Designing an antibody against an HNH nuclease domain

A phenylalanine in a hydrophobic loop is the most distinctive residue of this site on a bacterial HNH nuclease domain-containing protein. The binder is an antibody Fv, numbered sequentially along each chain. All structures and effects on binding here come from computational prediction, not measurement.

Target: MSKAYVSAALKRLVCNRADFACEYCLMPEISVFVPHEIDHIIAEKHGGQTNENNLALACTICNKYKGSDLASIDPMNGEIVRLYHPRRDRWREHFKLEKGEIIPLTSIARVTVKLLQINRPERVEERRLLSQANILDIP

Starting design: VH: EVQLQQSGAELARPGASVKLSCKASGYDFTAYDMQWVKQRPGQGLEWIGAILILLNTKRYIQNFKGKATLTADKSSSTAYMQLSSLASEDSAVYYCARIWWGRASDKEDYWGQGTSVTVSS VL: DIVMTQSPASLSMAIGEKVTIRCITSTDIDDGLNWYQQKPGEPPKLLISEASKLKPGVPSRFSSSGYGTDFVFTIENMLSEDVADYYCLQIVKLPLTFGGGTKLEIK

Computed backbone of the complex, before any changes:
Amino acid sequence: MSKAYVSAALKRLVCNRADFACEYCLMPEISVFVPHEIDHIIAEKHGGQTNENNLALACTICNKYKGSDLASIDPMNGEIVRLYHPRRDRWREHFKLEKGEIIPLTSIARVTVKLLQINRPERVEERRLLSQANILDIP
Amino acid sequence: EVQLQQSGAELARPGASVKLSCKASGYDFTAYDMQWVKQRPGQGLEWIGAILILLNTKRYIQNFKGKATLTADKSSSTAYMQLSSLASEDSAVYYCARIWWGRASDKEDYWGQGTSVTVSS
Amino acid sequence: DIVMTQSPASLSMAIGEKVTIRCITSTDIDDGLNWYQQKPGEPPKLLISEASKLKPGVPSRFSSSGYGTDFVFTIENMLSEDVADYYCLQIVKLPLTFGGGTKLEIK
Repeated sequence: MSKAYVSAALKRLVCNRADFACEYCLMPEISVFVPHEIDHIIAEKHGGQTNENNLALACTICNKYKGSDLASIDPMNGEIVRLYHPRRDRWREHFKLEKGEIIPLTSIARVTVKLLQINRPERVEERRLLSQANILDIP
Repeated sequence: EVQLQQSGAELARPGASVKLSCKASGYDFTAYDMQWVKQRPGQGLEWIGAILILLNTKRYIQNFKGKATLTADKSSSTAYMQLSSLASEDSAVYYCARIWWGRASDKEDYWGQGTSVTVSS
Repeated sequence: DIVMTQSPASLSMAIGEKVTIRCITSTDIDDGLNWYQQKPGEPPKLLISEASKLKPGVPSRFSSSGYGTDFVFTIENMLSEDVADYYCLQIVKLPLTFGGGTKLEIK
């Protein structure tokens, strides 16, 4: 997503605190062939800074669909709602994992799951297998 | 304690196929990828491809697409590589390996002893 | 694919001399480079990981440094047991790519 300079020390911090998993969809980096990316949670085009409080680890799929977006339309009520923020929100307050499906519990989670296409059938199936193998951790 | 035990040497004719095996022990076979590397006599190392065992996801370098087919049997902790349409350039030693790569790795390398494949007319 | 340019392709050194092998990458790989030693009939053995971290049991005469695209591997005080082929490997993205190798011999 963003191509701004991120120091090696900052990359290491972001990866380590995420335990090398996508902070949106939980996918572990060891379980994919394409390395996860350092995501500016608030995109630089919107004034987001390059520091530990605005960076997250994201899989390439989540990062691709999120792009530079800050919000989307809640499918339940049509309202504009901001996306989940890995540094300021708690994953367990917004999402629940059931047999590979990431079930949104809030409007923020609904827009995030929809925009990032977190529950496409193949992604759900992958997380189901990882969960059965006890490789999928919930933050 | 981790071991990757490869099958024995293969002698084959041009146009044939061979299936090499790599039996893993001492770790959770399904939690990691398995990689394959080719080395022709007197030459360097060439990465062939990898399989993510649990998800059955495969990646090949372009030159080996159609030549190599990677599979695995989770119940026997055994990875396989089939080489098809053998030609003289396929004569080489083939290694299975769990090569450290990426920043999420457990920072350990494990290599099989290698399997020699000789293609002769 | 990340291209690895390793030099020299071969090297003859006397016992006690310093060995230097270089590896240049086509793109910035931070410290994501490993060094391997391979003796005849054996699989490669990992000596140094992440550009500079010596694996346990590897003698301290082996070292390496580098960051980004330019990496150097060094053996201080070569011994006869160091005769082998040496390879760099980038470990940041698939396909994994090896350097062309360096054959190290005693002069």

Each trial modifies the baseline, the best design so far. Binder residues are identified by chain; three-letter residues without a chain name are the target's.

What follows from changing heavy-chain tyrosine 32 to phenylalanine, leucine 55 to lysine and arginine 103 to tryptophan? The tyrosine touches Ile30, and the leucine Glu126 and Leu129. The arginine lies against Cys15 and Phe20, pairs with Glu29 and hydrogen-bonds to the His36 backbone. The modelled interface deteriorates sharply. No reliable pose emerges, so contacts cannot explain why.

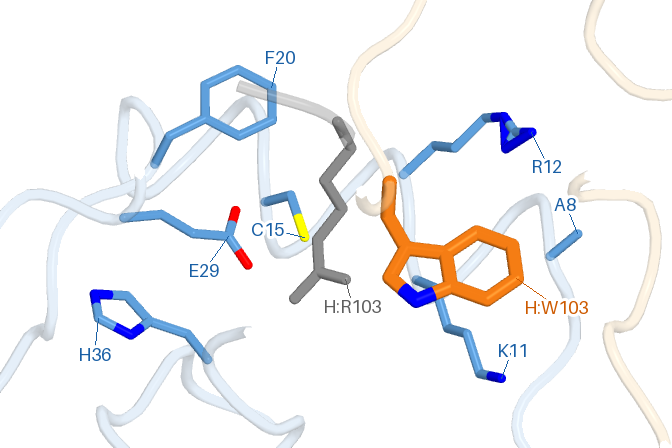
Heavy-chain arginine 103 to tryptophan near Phe20 and Glu29, with the old side chain gray, the new orange and target residues blue. In every panel, a dashed line is a polar contact in that particular model; the text follows the consensus of the predictions, so the two can differ.

What about heavy-chain leucine 52 to isoleucine, threonine 57 to glutamate and arginine 103 to glutamate? The leucine touches Ser31, Val32 and Phe33, and the threonine Phe33. These replacements are predicted to diminish binding greatly. The binder's placement is uncertain, though an acid replacing the arginine might repel Glu29.

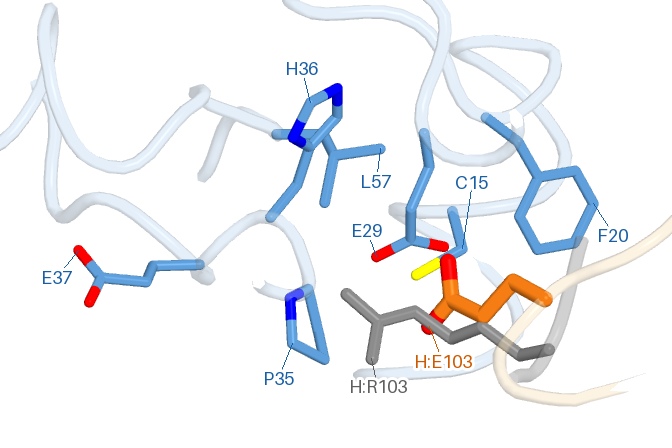
Heavy-chain arginine 103 to glutamate, overlaid on the earlier pose near Cys15, Phe20 and Glu29.

How do heavy-chain aspartate 33 to serine and isoleucine 51 to histidine fare, where both originals only graze Phe33? The modelled interface deteriorates. Neither newcomer holds a target contact, so the effect may be indirect, through loop shape.

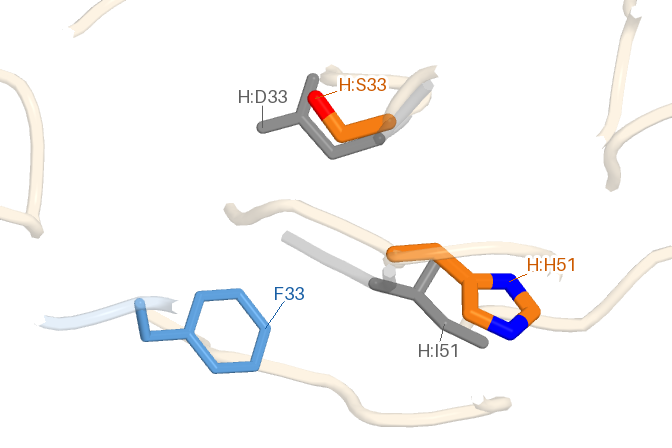
Heavy-chain aspartate 33 to serine and isoleucine 51 to histidine beside Phe33.

What comes of heavy-chain threonine 57 to aspartate and aspartate 106 to arginine, with light-chain leucine 96 to tyrosine? Only the threonine has a steady contact, with Phe33. The modelled interface improves greatly, making this the baseline. The tyrosine hydrogen-bonds to the Phe33 backbone, and heavy-chain Trp101 gains Glu29 and Val34. Anchoring the target loop may outweigh the new aspartate's proximity to acidic Glu126, although no replacement is tested alone.

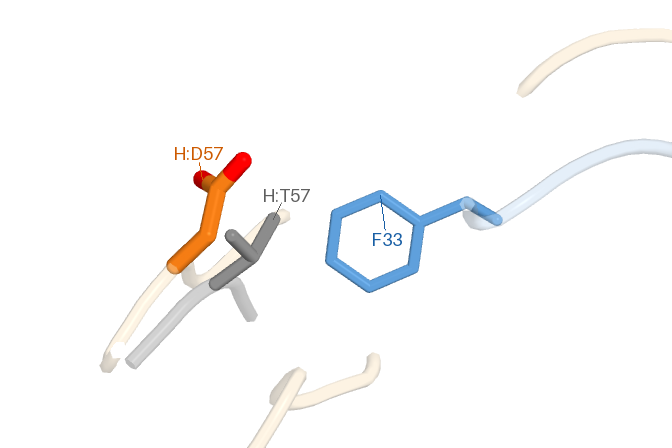
Heavy-chain threonine 57 to aspartate beside Phe33.

What happens with heavy-chain leucine 55 to phenylalanine and light-chain glycine 32 to tyrosine? The leucine touches Glu126, Leu129 and Leu130; the glycine has no steady partner. The pair is predicted to boost binding and joins the baseline. The phenylalanine keeps those contacts and adds Ser31, while the tyrosine rests on Pro35. Both rings plausibly fill spare room.

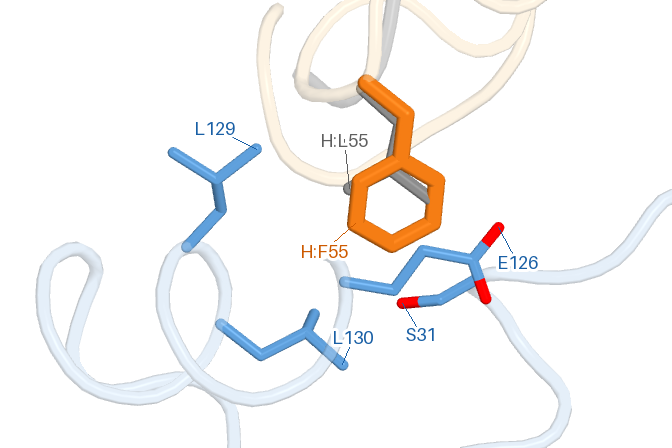
Heavy-chain leucine 55 to phenylalanine among Ser31, Glu126, Leu129 and Leu130.

How does heavy-chain phenylalanine 55 to leucine combine with light-chain aspartate 30 to tyrosine? The ring spans Ser31 and the Leu129 helix, and the aspartate pairs with Lys11. The modelled interface deteriorates. The tyrosine reaches Lys3, which probably fails to repay the lost salt bridge and Ser31 contact.

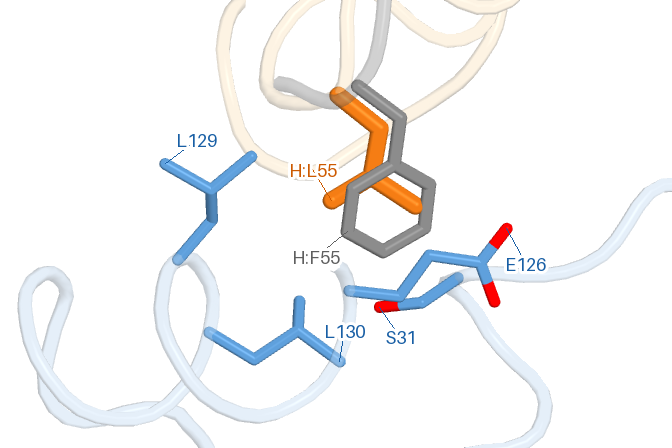
Heavy-chain phenylalanine 55 to leucine near Ser31 and Leu129.

What results from heavy-chain arginine 59 to serine and arginine 103 to methionine, plus light-chain lysine 93 to leucine? The first arginine touches Phe33, the second Cys15, Glu29 and His36, and the lysine grazes Val34. Predicted binding diminishes sharply. Serine still meets Phe33, and methionine lies against Lys11, Cys15 and Phe20 without arginine's polar bonds. Their loss may contribute, but is not isolated.

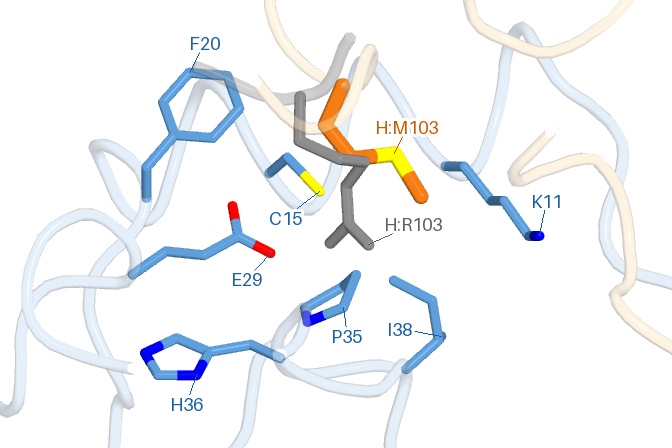
Heavy-chain arginine 103 to methionine near Cys15, Phe20 and Glu29.

And heavy-chain phenylalanine 55 to isoleucine, arginine 59 to valine and tryptophan 101 to methionine? The phenylalanine meets Ser31 and the helix, the arginine Phe33, and the tryptophan Glu29 and Val32 through Pro35. The modelled interface deteriorates greatly. Isoleucine misses Ser31, and methionine misses Glu29 and Val32, suggesting that broad rings cover this surface better.

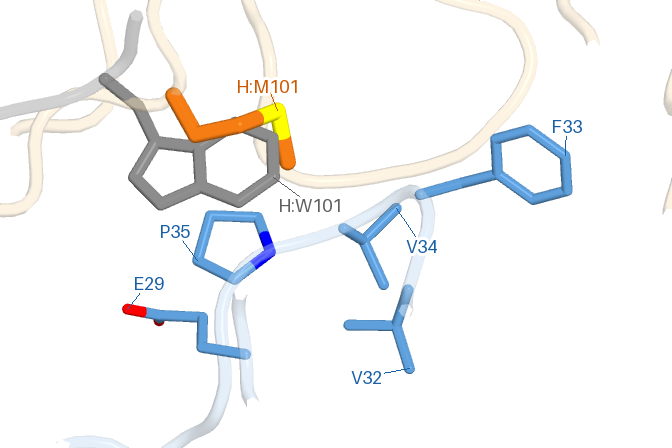
Heavy-chain tryptophan 101 to methionine beside Glu29 and Val32 through Pro35.

Where do heavy-chain alanine 50 to isoleucine and phenylalanine 55 to lysine, with light-chain lysine 93 to phenylalanine, lead? The alanine touches Phe33, the phenylalanine Ser31 and the helix, and the lysine brushes Val34. They are predicted to diminish binding severely. Without a dependable pose, crowding at Phe33 and a charge beside the helix's leucines remain guesses.

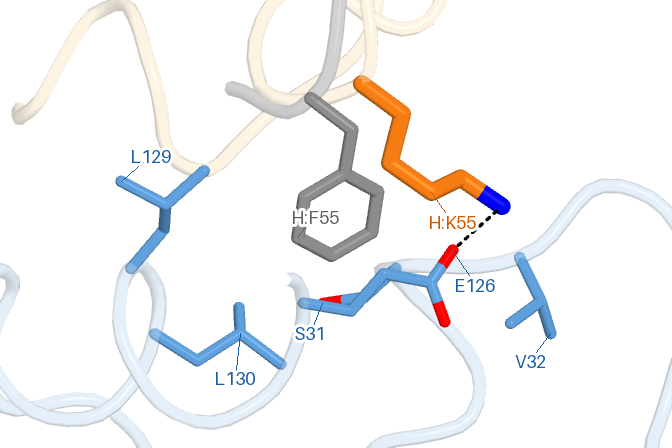
Heavy-chain phenylalanine 55 to lysine near Glu126, Leu129 and Leu130.

What if heavy-chain phenylalanine 55 to leucine, at the helix, accompanies heavy-chain aspartate 57 to glutamate? The aspartate touches Phe33 near Glu126. The modelled interface is essentially unchanged, and the baseline stays. Leucine loses Ser31, while the longer acid reaches Glu126. Either the effects offset each other or both are small.

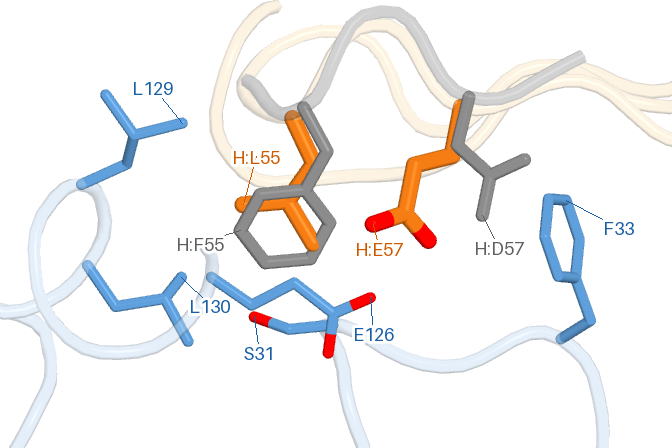
Heavy-chain phenylalanine 55 to leucine and aspartate 57 to glutamate near Ser31, Phe33 and Glu126.

How do heavy-chain alanine 31 to lysine, leucine 52 to isoleucine, alanine 104 to asparagine and serine 105 to glycine fare? The leucine touches Ser31 through Phe33. The first alanine grazes Ile30, Ser31 and Ile135, the second Phe20 and Glu29, and the serine Phe20. The modelled interface improves, and all four enter the baseline. Lysine lies against Ile135, isoleucine keeps Val32 and Phe33, and asparagine meets Phe20 and hydrogen-bonds to Glu29. Heavy-chain Arg106 bonds to the Asp19 backbone, while heavy-chain Arg103 leaves Glu29 and His36 for Lys11. Glycine may permit this rearrangement, with new bonds compensating for old.

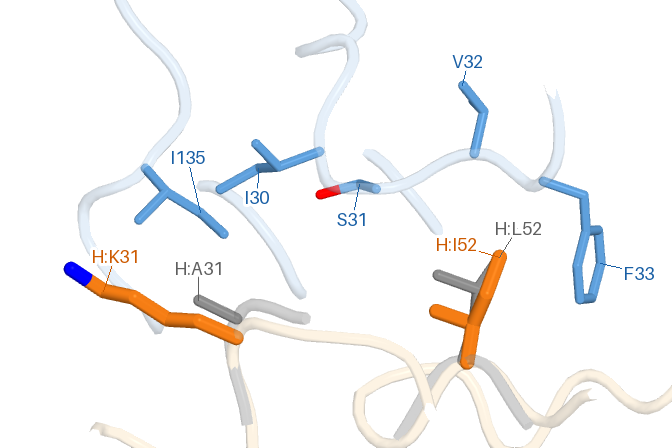
Heavy-chain leucine 52 to isoleucine and alanine 31 to lysine near Val32, Phe33 and Ile135.

What follows heavy-chain leucine 54 to tyrosine, with light-chain isoleucine 91 to lysine and tyrosine 96 to valine? The leucine touches Leu129, Leu130 and Ala133, the isoleucine skims Val34 and Pro35, and the tyrosine bonds to Phe33. Predicted binding diminishes greatly. The new tyrosine bonds to the Leu129 backbone, but losing the Phe33 bond and putting a charge beside the hydrophobic loop probably cost more.

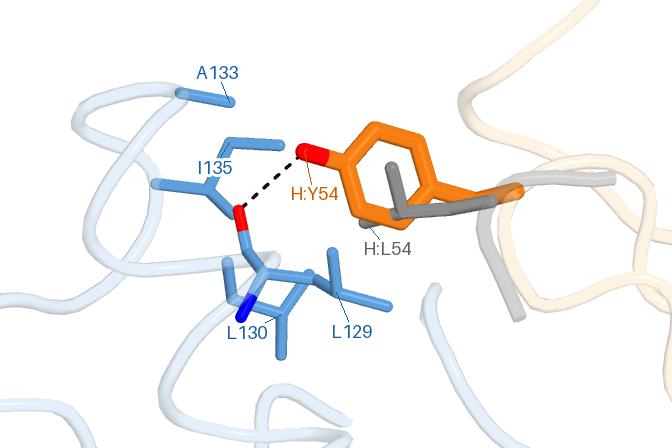
Heavy-chain leucine 54 to tyrosine near Leu129, Leu130 and Ala133.

What about heavy-chain isoleucine 52 to proline and light-chain aspartate 30 to glycine? The isoleucine contacts Val32 and Phe33, and the aspartate Lys11. The modelled interface deteriorates sharply. Proline retains only Phe33, and glycine forms no salt bridge. Either loss could matter, as could altered loop shape.

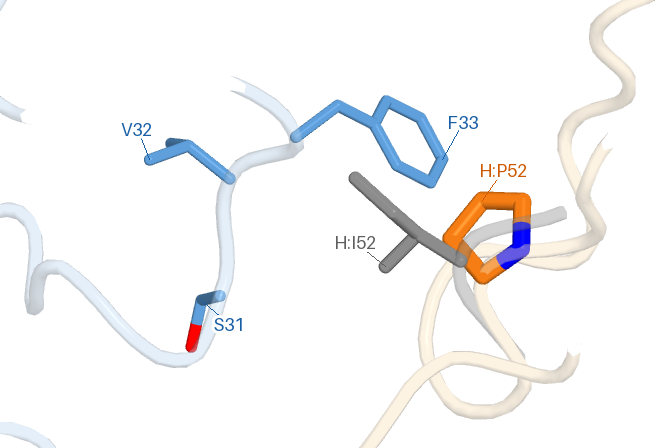
Heavy-chain isoleucine 52 to proline beside Ser31, Val32 and Phe33.

What comes of light-chain aspartate 31 to leucine and leucine 94 to glycine? The aspartate pairs with Lys11, and the leucine covers Phe33 and Val34. This trial is predicted to diminish binding greatly. The new leucine merely brushes Ala8, and the glycine Phe33, so lost charge pairing and lost packing are both likely causes.

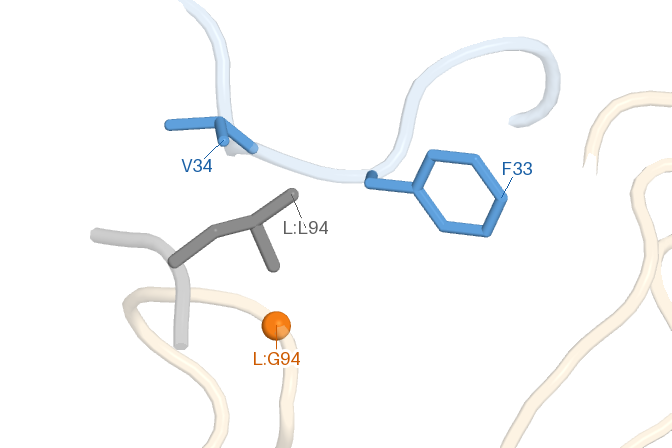
Light-chain leucine 94 to glycine beside Phe33 and Val34.

How do light-chain leucine 94 to arginine and tyrosine 96 to phenylalanine fare, where both originals engage Phe33? The modelled interface deteriorates severely. Arginine keeps Phe33 and bonds to the Val32 backbone but loses Val34. Phenylalanine lacks the hydroxyl that bonds to Phe33, suggesting that this group matters, though the arginine may share responsibility.

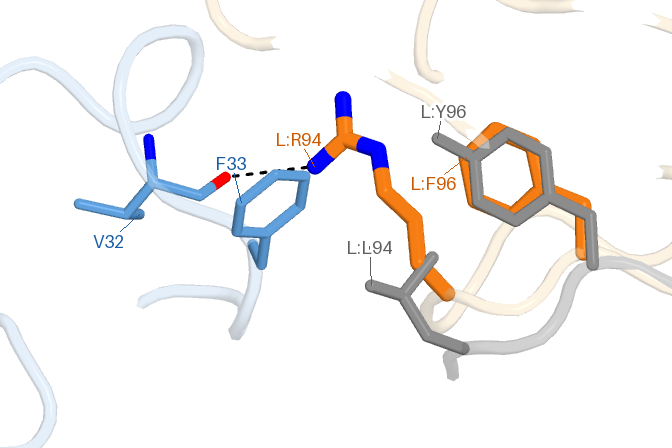
Light-chain leucine 94 to arginine and tyrosine 96 to phenylalanine near Val32 and Phe33, with the old binder overlaid on the new pose.

What results from heavy-chain leucine 54 to phenylalanine and aspartate 57 to glutamine? The leucine sits on the helix, and the aspartate on Phe33 near Glu126. Predicted binding diminishes. The ring adds Ile135 and glutamine hydrogen-bonds to Glu126, so the contacts do not explain the decline.

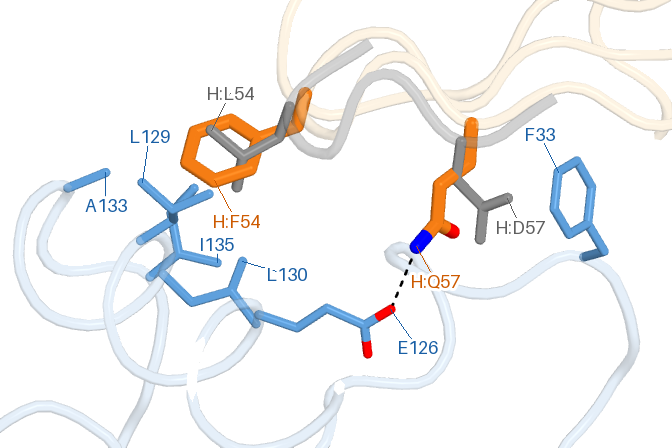
Heavy-chain leucine 54 to phenylalanine and aspartate 57 to glutamine near Phe33, Glu126 and Ile135.

The best design combines the fourth, fifth and eleventh trials, and its modelled interface is confidently placed and greatly improved over the start.

Final design: VH: EVQLQQSGAELARPGASVKLSCKASGYDFTKYDMQWVKQRPGQGLEWIGAIIILFNDKRYIQNFKGKATLTADKSSSTAYMQLSSLASEDSAVYYCARIWWGRNGRKEDYWGQGTSVTVSS VL: DIVMTQSPASLSMAIGEKVTIRCITSTDIDDYLNWYQQKPGEPPKLLISEASKLKPGVPSRFSSSGYGTDFVFTIENMLSEDVADYYCLQIVKLPYTFGGGTKLEIK

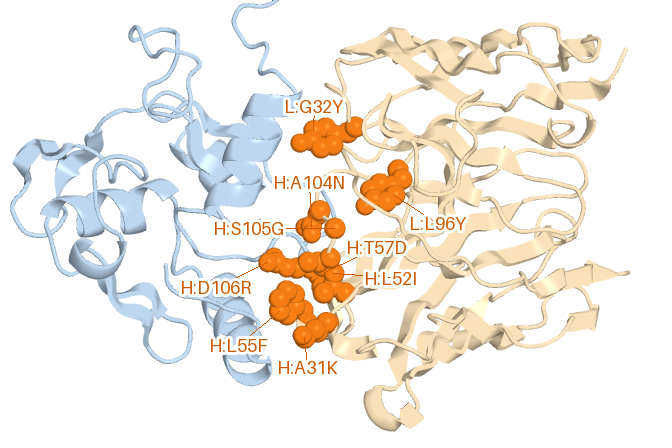
The final complex, target pale blue and binder pale orange, with side chains that differ from the start as orange spheres.

The predictions favor surrounding target Phe33 with heavy-chain Ala50, Ile52, Arg59 and Trp101 and light-chain Leu94, while light-chain Tyr96 bonds to its backbone and light-chain Tyr32 covers Pro35. The Leu129 helix suits hydrophobic side chains: leucine at heavy-chain 54, and phenylalanine or perhaps leucine at 55. Around this core, they favor acids at light-chain 30 and 31 facing Lys11, heavy-chain Asn104 facing Glu29, and heavy-chain Arg106 facing Asp19.

Because replacements come in groups, the cautions are tentative. The predictions discourage stripping packing or the tyrosine hydroxyl from around Phe33, placing lysine at heavy-chain 55, removing the acids that face Lys11, and replacing heavy-chain Arg103.